# An antibody Fv against (4S)-4-hydroxy-5-phosphonooxypentane-2,3-dione isomerase

Let's begin with the surface our binder covers. On the target, (4S)-4-hydroxy-5-phosphonooxypentane-2,3-dione isomerase, it takes in the N-terminal tail, two stretches where helix meets loop, and some neighboring strands. Every structure and every change in binding here comes from computation, and none from measurement.

Here is the target: MRTGTMRTLHAEFTAKPGCAEEIAERLAEYGRSVRAEPGNVIFAPNRREDDPDRFFVFEAYADEEAFQTHLAAPYGGPFNEALGPLIREPASVLTLLTPVE

And here is the starting Fv: VH: QVQLVQSGAEVKKPGSSVKVSCKASGGSVSSQIISWVRQAPGQGLEWMGWILSAYSFLNYAQKFQGRVIITADESSNTAYMELNSLKSEDTAVYYCAKLEFMYTKNAPGSYARVLDIWGQGTMVTVSS VL: DIVLTQTPLSLPVSLGDQASISCRSSQSVLHSNGYNSIHWYLQKPGQSPKLLIYKTSNRFSGVPDRFSGSGSGTDFTLKISRVEAEDLGVYFCSQETPNKTETFGAGTKLELK

The two are predicted to dock like this:
């Protein structure tokens, strides 16, 4: 059965002073788990060139159900628990997107 | 239904480059995941990479990293695969194919990534 | 990297025979639900590959029920209960990798004796 409209979003967060490299390492490990999800299309973590403490993650999932499955994944909780003390925001900031095309 | 039509056969010399086109119809190339796969004469299939150009995302097979460039042009609804520094072992039929997600609703993690629609193939011959 | 090993490489048959093609993965690729993503394609002479079976055992739309897939762990099988002339060609297994890449077996040529 073919999937419906792709679910896209980005996540943003800002490292506390001295925390960016630890975040980058944890995010790389987390990203390997996310990209192993059959419903994940893209998981692309980046740091801003003008402020390397600022992280921007672009994400795409086959459909909304694939995204909900991702949110329920058992490795998500531990990652977010480890991330929280390292970032300035209370939690990563998710922005849902609508594909232009 | 999406259809993929590829450019014609090419004969190239070692050390040159080839750029194969893959024109989509029945859907936009930019919103499709277009994968490239080659098949040397009498051999199996070898995945080269994919593009989702609406978001400027690419994934290349490690073997081809640095030699392959996959692009898309939204105005012509065409994807391209360019292979540089050609060698005789690059002689193959090159296919573009649409990557599709298939869902099986009765199990968690029930998605599969498959190559559903294939172009007709483009023979590239590398000889001196 | 994952290597898929298909056996046999050539399978001569008579029409009406049962055929069985094997694909073995060099490693078990599991995600959170514990399933592998092995797919099967048929390339008929002079044609592009076509999808037959996805996720081990699911027939793609329009694929006759004489085709069946099975397997688990690292060992997978495609069976054809009664070979017809239109089934001749090269069968490839493929597997998704965790890094959003794909690998293919070398192929099994199903041909008349």

Numbering runs sequentially along each chain. Binder residues carry VH or VL, and all others belong to the target. Each mutant is built on the current lead, the best design so far, and compared with it.

## CDR-H3 and the N-terminal tail

We start with VH Tyr103 to Ser. The tyrosine pairs backbone to backbone with Met1, and it rests against and hydrogen-bonds to Glu65. The predicted verdict is neutral for binding, so we keep the starting design. Serine makes no lasting contact, while VH Arg113 picks up a hydrogen bond to the Asn40 backbone. Apparently the tyrosine's contacts are dispensable, or can be offset elsewhere.

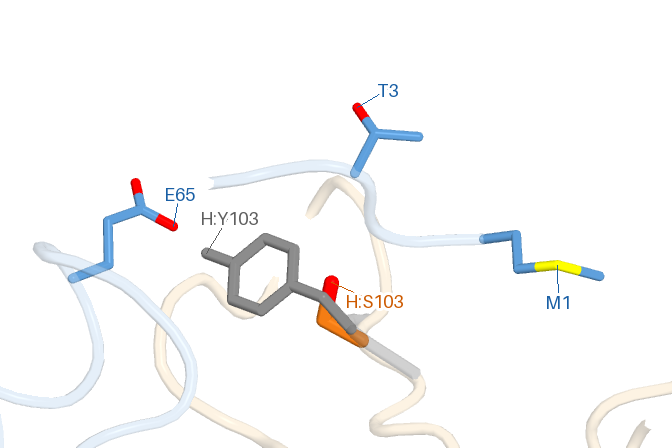
VH Tyr103 to Ser, with the old side chain in gray, the new one in orange, and target Met1, Thr3 and Glu65 in blue. In every panel, a dashed line is a polar contact in that particular model; the text counts only contacts that most of the models share.

Now take VH Phe101 to Ala with VH Gly109 to Pro. The phenylalanine makes a backbone hydrogen bond with Thr3 and nestles against Thr3, Val41 and Ala62, while the glycine just grazes Pro38. This pair yields a far looser predicted binder, with no reliable placement on the target. Losing the ring could leave a cavity, and proline could distort the loop, but we cannot separate the two.

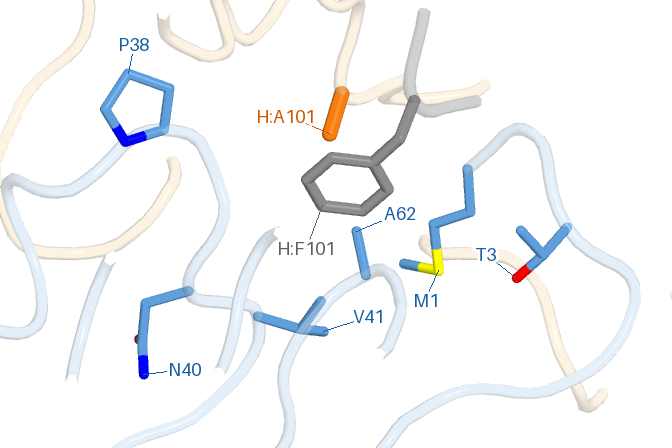
VH Phe101 to Ala, shown with target Thr3, Val41 and Ala62.

## The rim of the interface

This mutant combines VH Lys105 to Glu, VL Ser37 to Tyr and VL Asn58 to Lys. None of the original residues holds a steady contact. Together they are likely an improvement, and the mutant becomes the current lead.

VH Glu105 now touches Met1 and VL Tyr37 lies against Pro38, while VL Lys58 makes no contact. Elsewhere, VL His31 hydrogen-bonds to the Ala36 backbone and VH Glu74 meets Glu101. Aromatic rings sit well on proline, which may help, but the credit belongs to the trio.

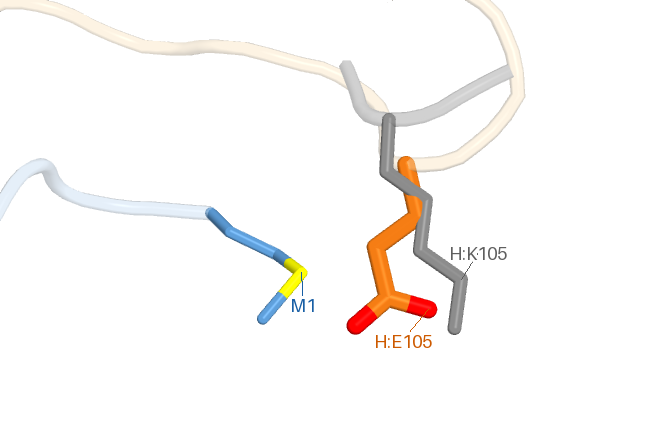
VH Lys105 to Glu, shown with target Met1.

## Contacts across the CDRs

Next come VH Ser30 to Gln and VH Phe101 to Val. The serine hydrogen-bonds to Glu101, and the phenylalanine sits among Thr3, Val41 and Ala62. The bottom line is much poorer predicted binding, and no trustworthy complex emerges. Valine is hydrophobic but may be too short to fill the ring's place, though the glutamine could also be responsible.

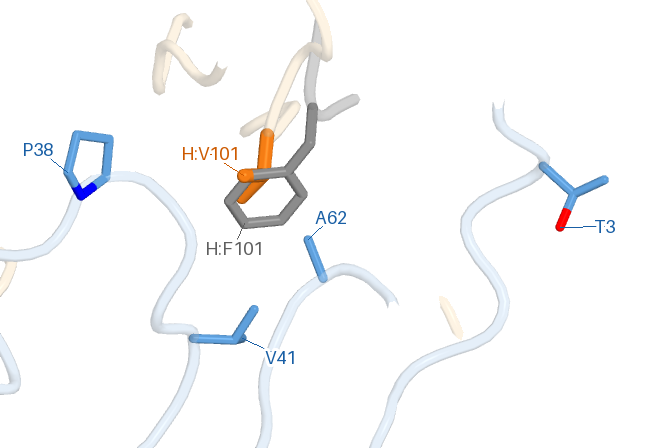
VH Phe101 to Val, shown with target Thr3, Val41 and Ala62.

Consider VH Ser110 to Tyr, where the serine only brushes Pro38. Next to the current lead, this mutant is predicted to bind worse. The tyrosine finds no steady partner, and the contacts offer little explanation.

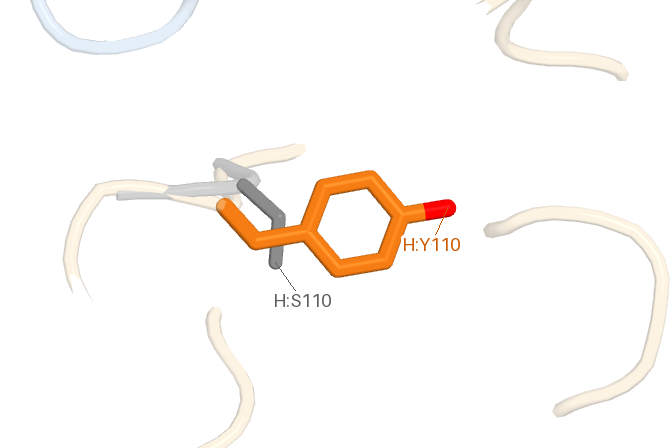
VH Ser110 to Tyr, with no target residue near enough to draw.

Now we pair VH Tyr55 to Lys with VL Asn33 to Ile. The tyrosine leans on Thr8 and Phe58, and the asparagine skims Pro38. The modelled verdict is strongly destabilizing for binding, with no dependable binding arrangement. A charged, flexible chain is plausibly a poor substitute for a ring beside Phe58, although the isoleucine may contribute.

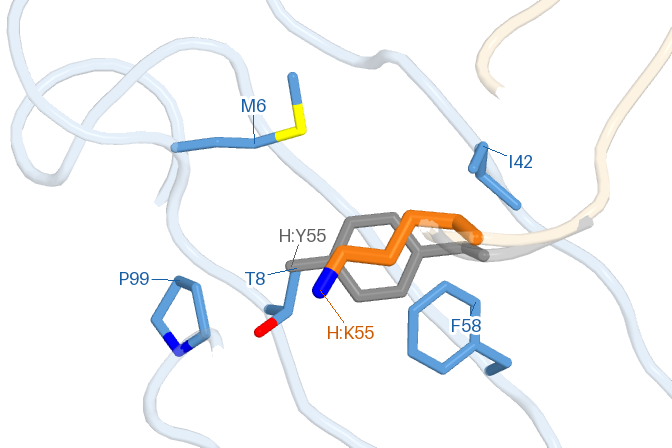
VH Tyr55 to Lys, shown with target Thr8, Ile42 and Phe58.

Here we combine VH Ser30 to Trp, VH Phe57 to Leu and VH Gly109 to Asp. The serine bonds to Glu101, the phenylalanine covers Ile42, and the glycine lies at the fringe of Pro38 and Thr69. We get a much looser predicted binder whose position is uncertain. Crowding, reduced hydrophobic contact or a less flexible loop could each account for it.

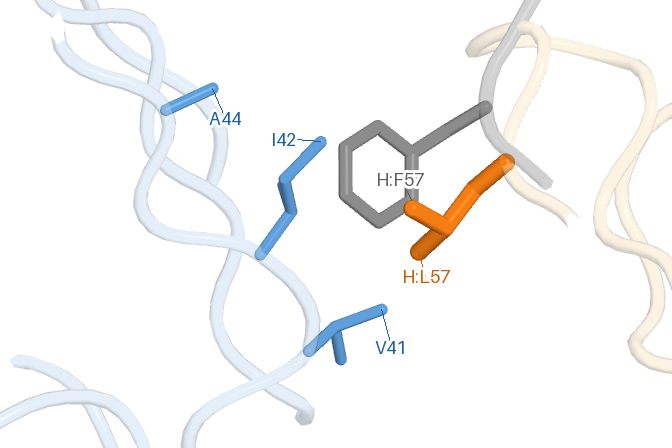
VH Phe57 to Leu, shown with target Val41, Ile42 and Ala44.

The next mutant carries VH Tyr55 to Met, VL Tyr37 to Ala and VL Lys100 to Asn. The first tyrosine contacts Thr8 and Phe58, and the second contacts Pro38. The lysine hydrogen-bonds to the backbone of Arg35 and Asn40 and lies along both, as well as Val41. This is likely a major setback, and no convincing complex forms. Three contact points change at once, so none can take the blame alone.

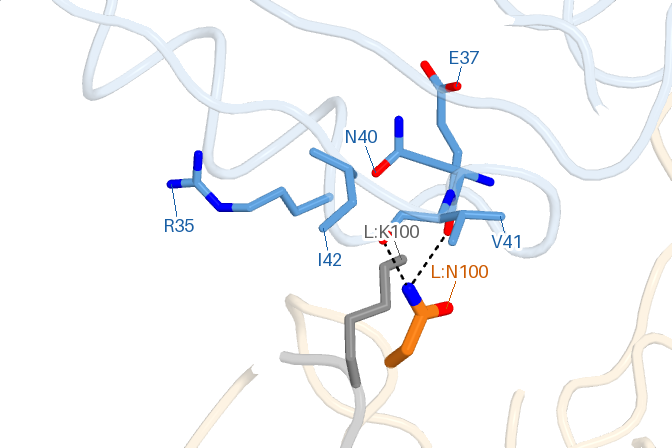
VL Lys100 to Asn, shown with target Arg35, Asn40 and Val41.

## CDR-H3 and its neighbors

We return to CDR-H3 with VH Tyr103 to Arg. In the current lead, this tyrosine touches only Met1, keeping their backbone hydrogen bond. The bottom line is improved predicted binding, and we carry the arginine forward.

It preserves the backbone bond, rests on Thr3 and forms salt bridges with Asp63 and Glu65. Meanwhile VH Tyr55 gains Ile42, and VH Glu74 loses its close contact with Glu101. A long, positive side chain can engage that acidic pair as neither tyrosine nor serine can, which probably explains the gain.

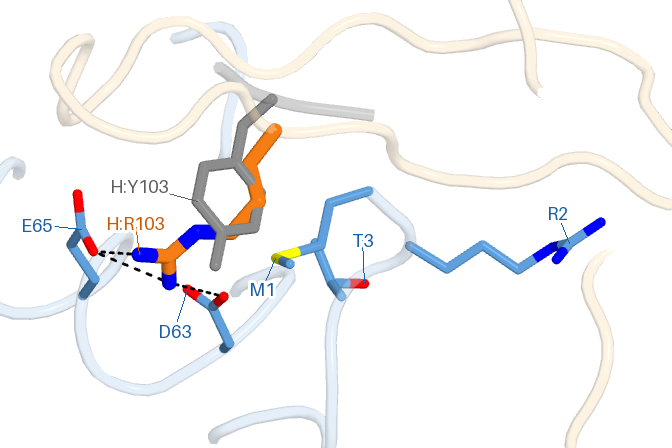
VH Tyr103 to Arg, shown with target Met1, Thr3, Asp63 and Glu65.

What about VH Ser110 to Asp? The serine again has only a glancing contact with Pro38. Beside the current lead, the mutant is expected to bind worse. Aspartate, like tyrosine, makes no steady contact. Since such different replacements both lose ground, serine may be supporting the loop's shape.

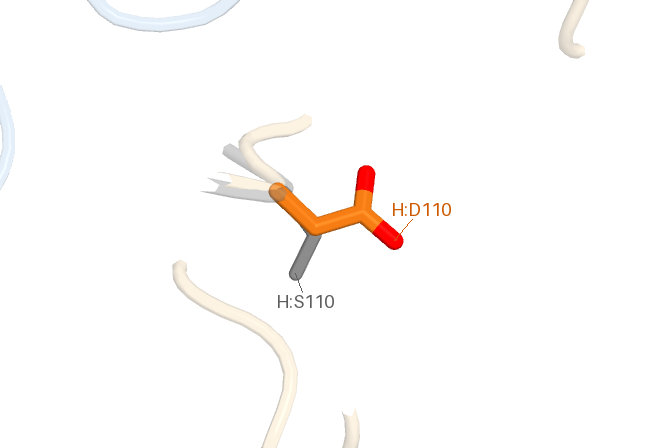
VH Ser110 to Asp, with no target residue within drawing range.

Now take VH Leu52 to Ile, VH Arg113 to Thr and VL Pro98 to Lys. The leucine touches Met6, the arginine hydrogen-bonds to the Pro38 backbone, and the proline sits against Ala36. The computed verdict is destabilizing for binding.

The isoleucine contacts Ile42 instead of Met6, and the other two new residues lose hold of the target. VL Lys100 shifts too, leaving Val41 for Pro38 and the Glu37 backbone. The new contacts seemingly fail to repay those lost.

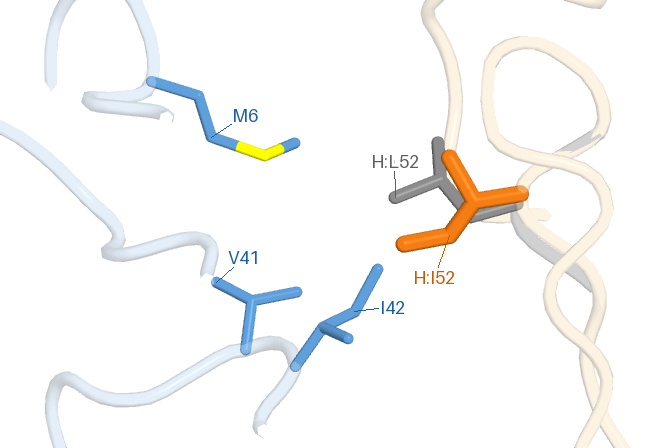
VH Leu52 to Ile, shown with target Met6, Val41 and Ile42.

Next are VH Thr104 to Asp and VL Thr101 to Gln, where neither threonine has a stable target contact. The pair yields a tighter predicted binder, which becomes the current lead. Neither new residue engages the target, although VH Arg103 now also lies against Met1. The effect may be indirect, and the contacts do not settle it.

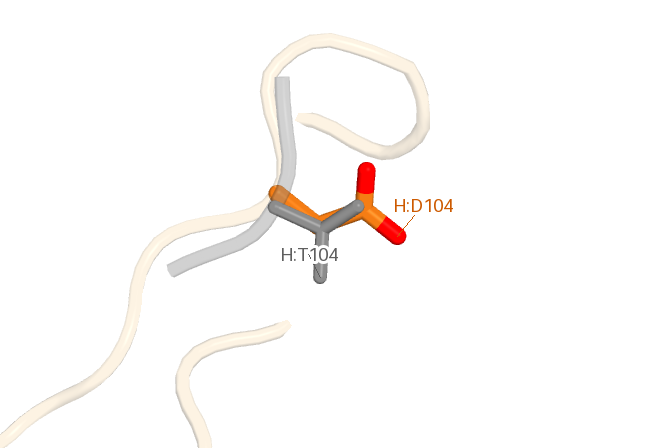
VH Thr104 to Asp, with no target residue close enough to show.

## The heavy-chain loops

This mutant joins VH Ser28 to Arg with VH Arg103 to Lys. The serine scarcely reaches Glu101, while the arginine holds Met1 and Thr3 and bridges to Asp63 and Glu65. This is likely a wash, and the current lead stays. VH Arg28 finds no partner and VH Glu100 loses its contact with Arg2, but VH Lys103 reproduces all the arginine's contacts. That suggests either long, positive side chain can serve.

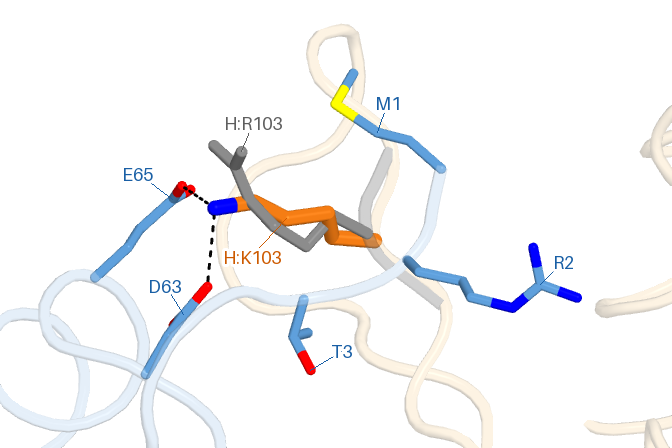
VH Arg103 to Lys, shown with target Met1, Thr3, Asp63 and Glu65.

We turn to VH Tyr55 to Arg, where the ring lies across Thr8, Ile42 and Phe58. The bottom line is poorer predicted binding. Arginine touches the same residues and even adds a hydrogen bond to Thr8, so contacts alone would mislead us. This largely nonpolar patch probably prefers an aromatic ring, which also fits the mutants carrying lysine or methionine here.

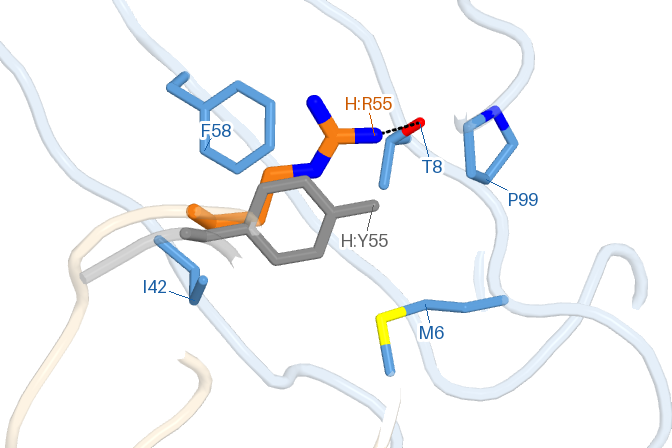
VH Tyr55 to Arg, shown with target Thr8, Ile42 and Phe58.

## What this surface wants

The best design overall carries VH Arg103, Asp104 and Glu105, with VL Tyr37, Lys58 and Gln101. It is predicted to bind far better than the start, though its modelled interface is only moderately certain.

Here is its sequence: VH: QVQLVQSGAEVKKPGSSVKVSCKASGGSVSSQIISWVRQAPGQGLEWMGWILSAYSFLNYAQKFQGRVIITADESSNTAYMELNSLKSEDTAVYYCAKLEFMRDENAPGSYARVLDIWGQGTMVTVSS VL: DIVLTQTPLSLPVSLGDQASISCRSSQSVLHSNGYNYIHWYLQKPGQSPKLLIYKTSKRFSGVPDRFSGSGSGTDFTLKISRVEAEDLGVYFCSQETPNKQETFGAGTKLELK

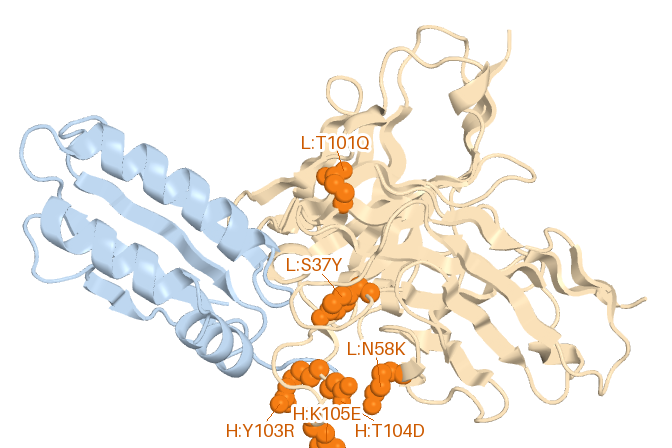
The whole final complex, with the target in pale blue, the binder in pale orange, and side chains that differ from the start as orange spheres.

The predictions favor a CDR-H3 that pairs with the backbone of Met1 and Thr3 and places a long, positive side chain at VH 103, facing Asp63 and Glu65. They favor an aromatic ring at VH 55, over Thr8, Ile42 and Phe58, and keeping serine at VH 110. Single mutations support all three side-chain choices.

With less direct evidence, they favor VH Phe101 against Thr3, Val41 and Ala62, VH Phe57 on Ile42, VL Tyr37 on Pro38, and VL Lys100 reaching the backbone of Arg35, Glu37 and Asn40. VH Tyr111, spanning Pro38 and the stretch from Ala62 to Ala66, and VH Asp116, paired with Arg2, also carry the modelled interface, though neither is tested.

What the predictions discourage is putting charge at VH 55, adding bulk or negative charge at VH 110, and making combinations that strip away the aromatic contacts.